# An antibody Fv against 5-hydroxyisourate hydrolase, swap by swap

The target was 5-hydroxyisourate hydrolase from Alphaproteobacteria.

Target sequence: MGKLTTHVLDVAKGLPAAGLRLELFSLSEDNKTFITNQTTNKDGRCEQPLAQGDQFPKGIYQIEFNVGDYFKSGSAKLPGFLGIVPVQFFVENVEENYHVPLIVSPYSYSTYRGS

Starting Fv, with heavy (HC) and light (LC) chains each numbered sequentially: VH: QVQLPESGPRLVKPSETLSLTCSVSGESISSSGYLWTWIRQHPGKGLEWIGNIDHKGTTYYSPSLKTRLTISIDTSKNQFYLRLNSATAADTAVYYCARLVNEKVQKRGRYKGTDVWGQGTTVTVSS VL: DIVMTQSPLSLPVTPGEPASISCRSSQSPLQSNGNSFSDWYLQKPGQSPQLLIYLTWHRASGVPDRFSGSGSGTYFTLKISRVEAEDVGVYYCMQSSPSSYTFGQGTKVEIK

Predicted structure:
Amino acid sequence: MGKLTTHVLDVAKGLPAAGLRLELFSLSEDNKTFITNQTTNKDGRCEQPLAQGDQFPKGIYQIEFNVGDYFKSGSAKLPGFLGIVPVQFFVENVEENYHVPLIVSPYSYSTYRGS
Amino acid sequence: QVQLPESGPRLVKPSETLSLTCSVSGESISSSGYLWTWIRQHPGKGLEWIGNIDHKGTTYYSPSLKTRLTISIDTSKNQFYLRLNSATAADTAVYYCARLVNEKVQKRGRYKGTDVWGQGTTVTVSS
Amino acid sequence: DIVMTQSPLSLPVTPGEPASISCRSSQSPLQSNGNSFSDWYLQKPGQSPQLLIYLTWHRASGVPDRFSGSGSGTYFTLKISRVEAEDVGVYYCMQSSPSSYTFGQGTKVEIK
Repeated sequence: MGKLTTHVLDVAKGLPAAGLRLELFSLSEDNKTFITNQTTNKDGRCEQPLAQGDQFPKGIYQIEFNVGDYFKSGSAKLPGFLGIVPVQFFVENVEENYHVPLIVSPYSYSTYRGS
Repeated sequence: QVQLPESGPRLVKPSETLSLTCSVSGESISSSGYLWTWIRQHPGKGLEWIGNIDHKGTTYYSPSLKTRLTISIDTSKNQFYLRLNSATAADTAVYYCARLVNEKVQKRGRYKGTDVWGQGTTVTVSS
Repeated sequence: DIVMTQSPLSLPVTPGEPASISCRSSQSPLQSNGNSFSDWYLQKPGQSPQLLIYLTWHRASGVPDRFSGSGSGTYFTLKISRVEAEDVGVYYCMQSSPSSYTFGQGTKVEIK
């Protein structure tokens, strides 16, 4: 059974991004349906897959990474450059694993389909 | 502002039907994206979900109450209702109606919890 | 049948100090994908409940930022960074599923 996972790297620190909040949605037509939210652990990963098995059908998904909150220091009053980073992708083969990591710094990000 | 006053008899005899009305003001009960909800609180105890109903009349009932429970909606009166048959002393509680922002198909929203509550009405089941 | 277990059930606090309430779902971590979140409600003395937190960490409108939520798997936490006198009351966690809703037993927060 296929799983959806992620991993977040903070390239400004050269370390996994721990404590980064993210949400998963499914998208259809004009609708955006919440699936789950999680917070990355010390390894920059989620303790559970974001979706798996019968709860991970074929379709369009979007992970929203709360990058702005992650980089905000406790004393910061103004929003940073990046806020919510959306990553949209299509899942065609439900038996495959999908790994959708994020590499992030305060002013840039990149993503790809890993394995 | 949206308000949800509860009304109905405060005293119900055992074996009779407990009936309550929630009158919604400040918005239309016909709006999609909400579940109109009944919750109760027994004396000195916590909250218990009873059930809810959407604008189309689709109901969801607590398993422990479903055999005695009917929730209905009248969009022309902007009201929804609770009927609990065969009342017993165990049904004595404060009854709340509430608005739940649901997670079913929404155009631009998502689940936001039970964001509006009525003031509550005490119903006593006693001889 | 989901059971939400709160701890502690009684929490005496001093104004200005932090407070923390936990809630554990009886649902298995492997089976919780659709229910990996908790809401939090506060019932102040003599009042109806009010929503504080939905979907584990989103604050409801008008809720002060001293309230925060977190969670992982089946374990959820509500934190108050600096308790104020107006924060007294009973706090409830709640887990939703497509067809049912389950509240925790409540945690009574009071000034000691």

Every structure and binding outcome here was predicted by computation, not measured.

## HC K107->S / LC F37->Y / LC T56->N

Predicted binding under these three swaps was impaired relative to the starting design, the first template. HC K107 in CDR-H3 had grazed target D30 and N31, LC F37 in CDR-L1 had packed against target F34, and LC T56 in CDR-L2 had brushed target N37. The variant had no reliable pose, and no single swap could be blamed.

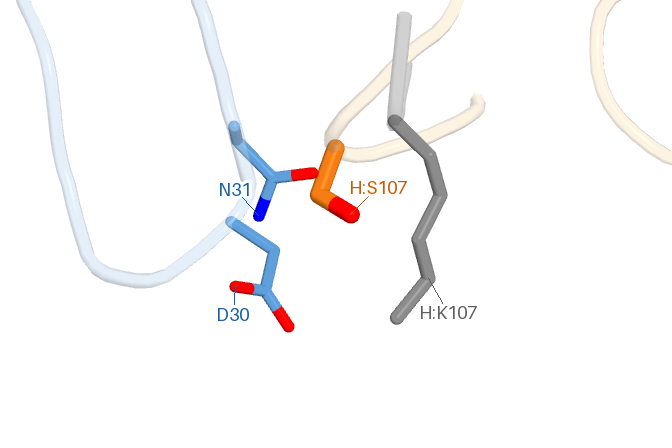
HC K107->S overlaid on the template's pose near target D30 and N31, with the old side chain gray, the new one orange and target residues blue. These views use one predicted model apiece and draw its polar contacts as dashes; the text goes by what most predictions agree on, which may be fewer bonds.

## LC F37->Y

The modelled interface after LC F37->Y alone was plausibly less stable. Phenylalanine had rested against target F34, but with tyrosine the model could not place the antibody confidently. The added hydroxyl may have been too bulky or polar for that hydrophobic contact.

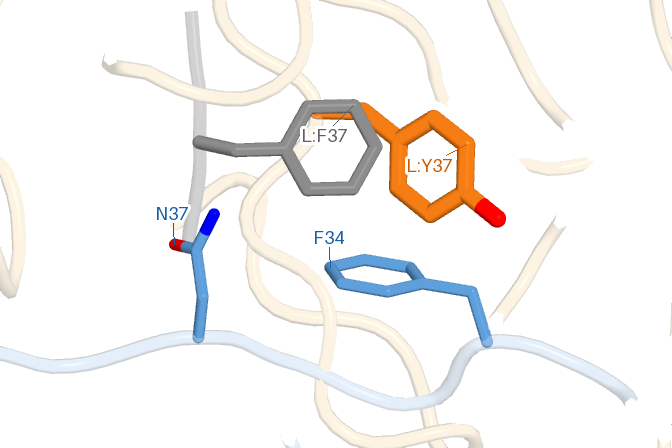
LC F37->Y overlaid on the template's pose beside target F34 and N37.

## HC E103->H

Following HC E103->H, the antibody was predicted to bind more weakly. This CDR-H3 glutamate had made no consistent target contact, yet the histidine variant lacked a dependable pose. The contacts offered no explanation.

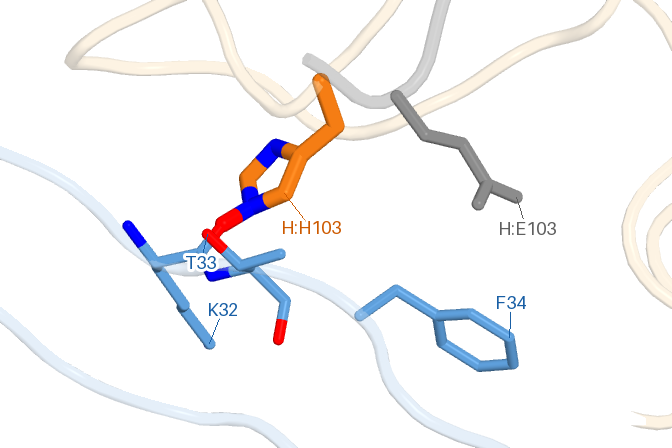
HC E103->H with target K32, T33 and F34.

## HC R110->L / LC F37->K / LC L55->K

This variant was expected to bind less tightly than the template. HC R110 in CDR-H3 had formed a salt bridge with target E23 and leaned on target F25. LC F37 and L55 had both packed against target F34, and the CDR-L2 leucine also made a backbone hydrogen bond to target N37. No convincing pose remained. Losing the salt bridge or putting two charges beside an aromatic ring could each have hurt.

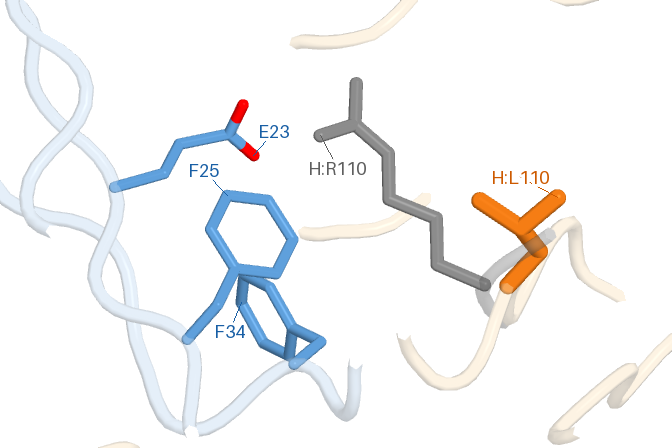
HC R110->L overlaid on the template's pose near target E23, F25 and F34.

## LC T56->N

Computed binding under LC T56->N was improved. Threonine had only skimmed target N37, whereas asparagine hydrogen-bonded to it. Amides can both donate and accept hydrogen bonds, and the new pairing probably explained the gain. This variant became the template.

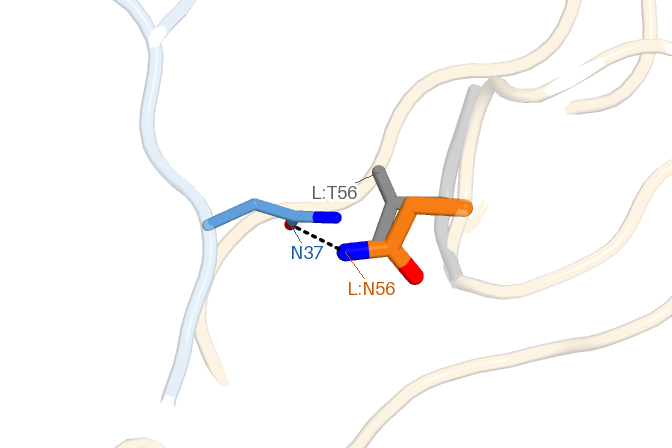
LC T56->N beside target N37.

## LC L55->M

The predicted interface after LC L55->M was plausibly far less stable. Leucine had packed against target F34 while making its backbone hydrogen bond to target N37, but methionine gave no trustworthy pose. Both side chains are hydrophobic, so leucine's compact, branched shape seemed to matter.

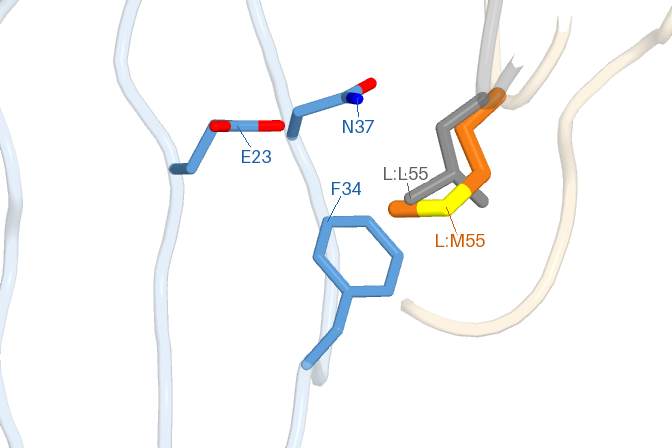
LC L55->M with target E23, F34 and N37.

## LC N35->K

Following LC N35->K, modelled binding was weaker. The CDR-L1 asparagine had lightly touched target I35 and Q55, while lysine packed against target I35 alone. That closer contact did not pay off, perhaps because the site favored a small polar side chain.

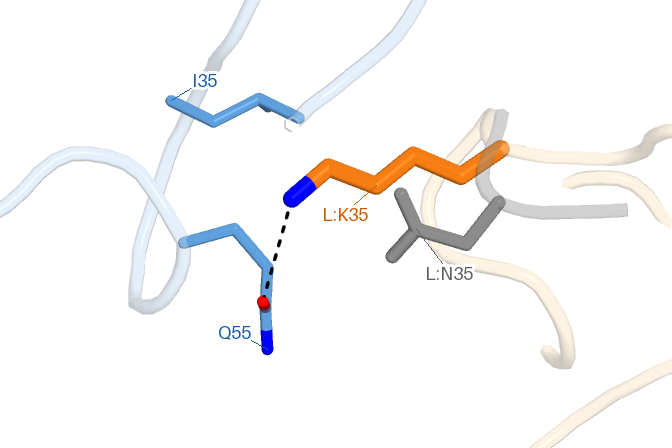
LC N35->K near target I35 and Q55.

## LC N56->Q

The LC N56->Q variant was predicted to bind much less tightly than the template. Asparagine's hydrogen bond to target N37 gave way to an uncertain pose. Glutamine carries the same amide one carbon farther out, which may have overshot its partner.

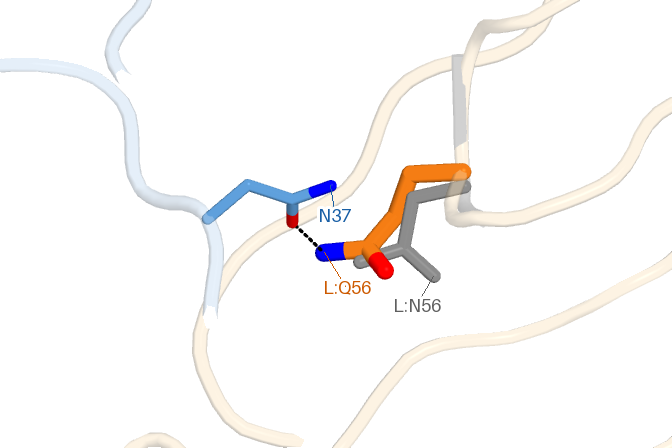
LC N56->Q beside target N37.

## HC R108->L

Predicted binding under HC R108->L was improved. Both residues at this CDR-H3 position packed against target F34 and shared a backbone-to-backbone hydrogen bond with it. Leucine probably suited the ring better because it offered a hydrophobic surface without a charge. Elsewhere, LC W57 traded its packing on target E23 for target Q38. The swap joined LC N56 in the template.

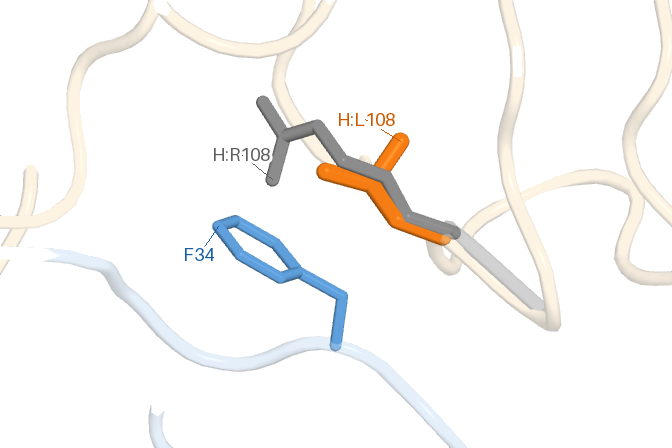
HC R108->L against target F34.

## HC R110->Y / LC L55->M / LC N56->Y

The computed interface after these swaps was plausibly much less stable. In the current template, HC R110 hydrogen-bonded to the backbone of target D30 and paired backbones with target K32. LC L55 engaged target F34 and N37, and LC N56 bonded to the latter. The variant could not be placed reliably. LC L55->M had already been costly alone, so the tyrosines could not be judged.

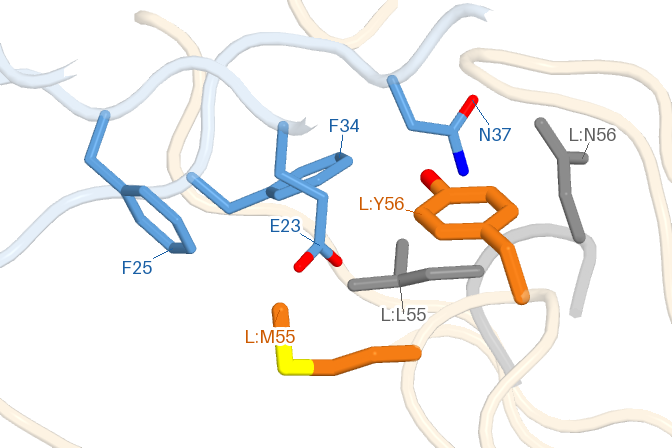
LC L55->M and N56->Y with target E23, F25, F34 and N37.

## LC H58->I

Following LC H58->I, the antibody was expected to bind far more weakly. This CDR-L2 histidine had packed against target E23 and hydrogen-bonded to it, whereas isoleucine yielded no credible pose. A hydrocarbon side chain cannot hydrogen-bond to a carboxylate, which likely accounted for the loss.

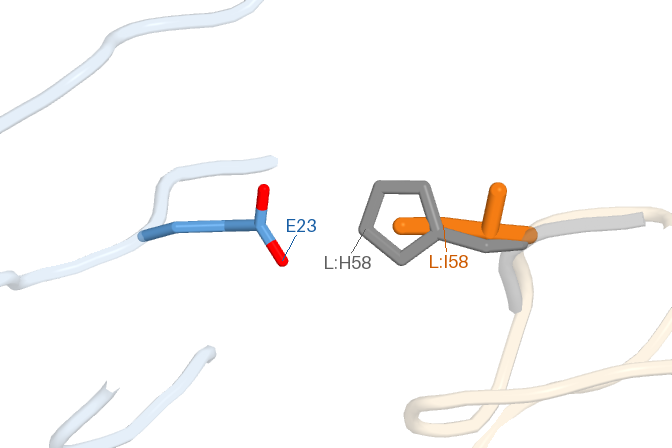
LC H58->I overlaid on the template's pose beside target E23.

## HC R110->K / LC G34->S / LC N35->L

This variant was modelled as binding less tightly than the template. Lysine at HC 110 kept the charge but neither of arginine's bonds to target D30 and K32. In CDR-L1, LC G34 had brushed target T36, and serine brushed target Q55 instead. LC N35 had hydrogen-bonded to target T36 in this template, while leucine merely grazed target I35, T36 and Q55. The missing hydrogen bonds were a likely cause, though no swap was isolated.

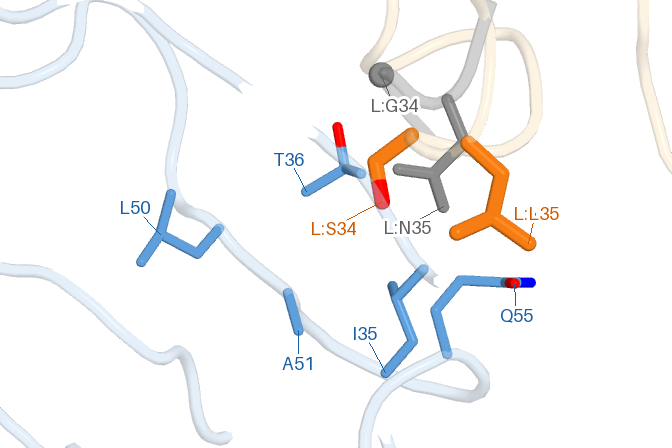
LC N35->L and G34->S near target I35, T36 and Q55.

## LC N56->S

Predicted binding under LC N56->S was severely impaired. Asparagine had bonded to target N37, but serine left the pose unresolved. With glutamine also faring poorly, the site appeared to favor an amide of just the right reach. The contacts did not explain why the original threonine had supported a pose when serine could not.

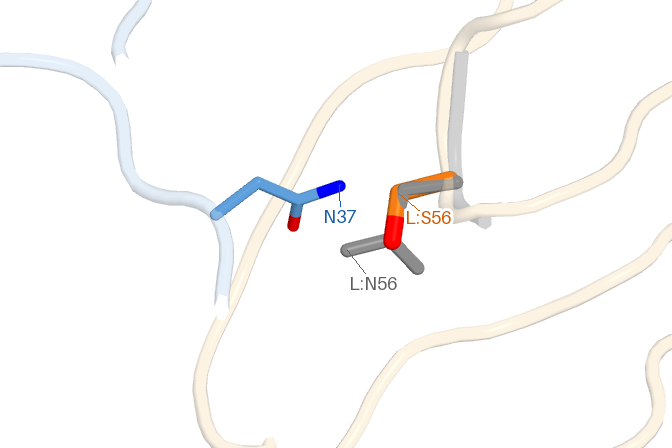
LC N56->S beside target N37.

## HC E103->T

The modelled interface after HC E103->T was plausibly less stable. The glutamate now just reached target N31, and threonine made no lasting contact. So faint a touch hardly explained the drop, but both replacements tried here had lost ground, hinting at an indirect role for the glutamate.

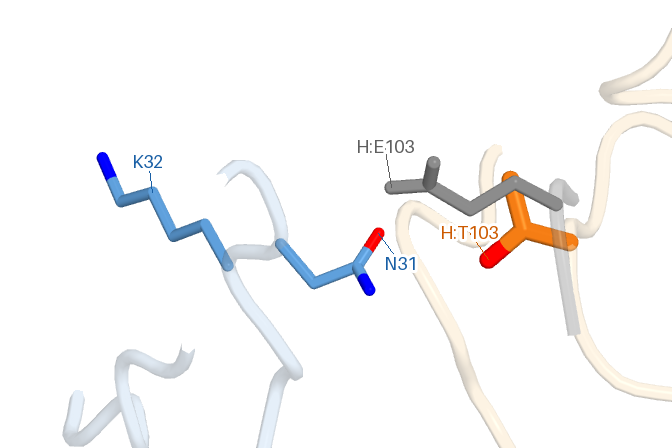
HC E103->T near target N31 and K32.

## HC K104->F / LC N33->H / LC F37->V

Following these three swaps, the antibody was predicted to bind more strongly. HC F104 in CDR-H3 packed against target N31, as lysine had, and LC H33 in CDR-L1 kept asparagine's packing on target Q55. LC V37 held on to target F34 but gave up phenylalanine's contact with target T36. The new rings may have offered broader surfaces, and valine stayed nonpolar, unlike the earlier tyrosine and lysine. No swap could be credited individually, and all three entered the template.

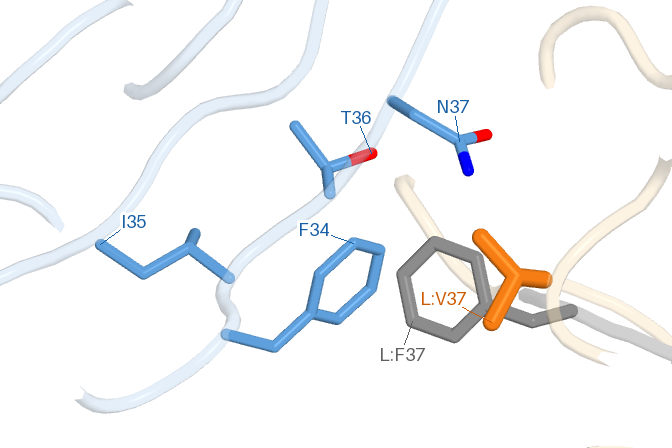
LC F37->V with target F34, I35, T36 and N37.

## LC S36->I / LC S100->L / LC Y101->N

This variant was computed to bind far less tightly than the template. Neither LC 36 in CDR-L1 nor LC 100 and 101 in CDR-L3 touched the target consistently, before or after. Even so, the pose shifted: HC F104 moved from target N31 to F34, and HC L108 lost its backbone hydrogen bond with target F34. The swaps may have disturbed the support for the binding loops.

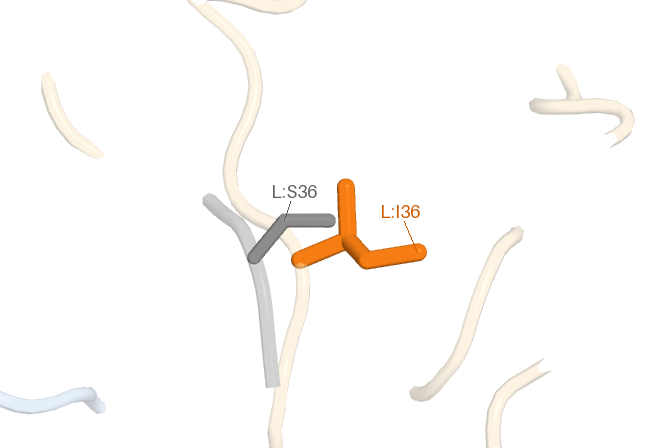
LC S36->I, with no target residue close enough to be drawn.

## The resulting design

The best design combined HC K104->F / HC R108->L / LC N33->H / LC F37->V / LC T56->N. It had a confidently modelled interface and was predicted to bind far better than the starting Fv.

Final sequence: VH: QVQLPESGPRLVKPSETLSLTCSVSGESISSSGYLWTWIRQHPGKGLEWIGNIDHKGTTYYSPSLKTRLTISIDTSKNQFYLRLNSATAADTAVYYCARLVNEFVQKLGRYKGTDVWGQGTTVTVSS VL: DIVMTQSPLSLPVTPGEPASISCRSSQSPLQSHGNSVSDWYLQKPGQSPQLLIYLNWHRASGVPDRFSGSGSGTYFTLKISRVEAEDVGVYYCMQSSPSSYTFGQGTKVEIK

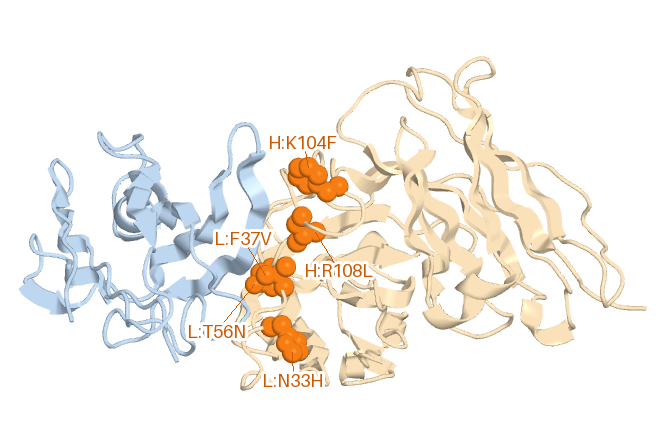
The whole final complex, with the target pale blue, the binder pale orange and side chains that differ from the start as orange spheres.

## What this target wants

The predictions favored nonpolar side chains around the strand residue F34 of the target: leucine at HC 108 and LC 55, and valine or phenylalanine at LC 37. Both leucines also made backbone hydrogen bonds, HC L108 with target F34 and LC L55 with target N37.

The favored polar partners were asparagine at LC 56 for target N37 and histidine at LC 58 for target E23. LC W57 lay against target R21, N37 and Q38, and framework LC G69 made a backbone hydrogen bond to target R21, though neither was varied. HC F104, HC K107 and LC H33 completed the interface on target N31, T33 and Q55, respectively.

The predictions argued against charged or hydroxyl-bearing groups beside target F34, a hydrophobe facing target E23 from LC 58, and even conservative swaps of LC L55 or N56. They also favored keeping HC E103, HC R110 and LC N35, and treating residues outside the contact surface with care.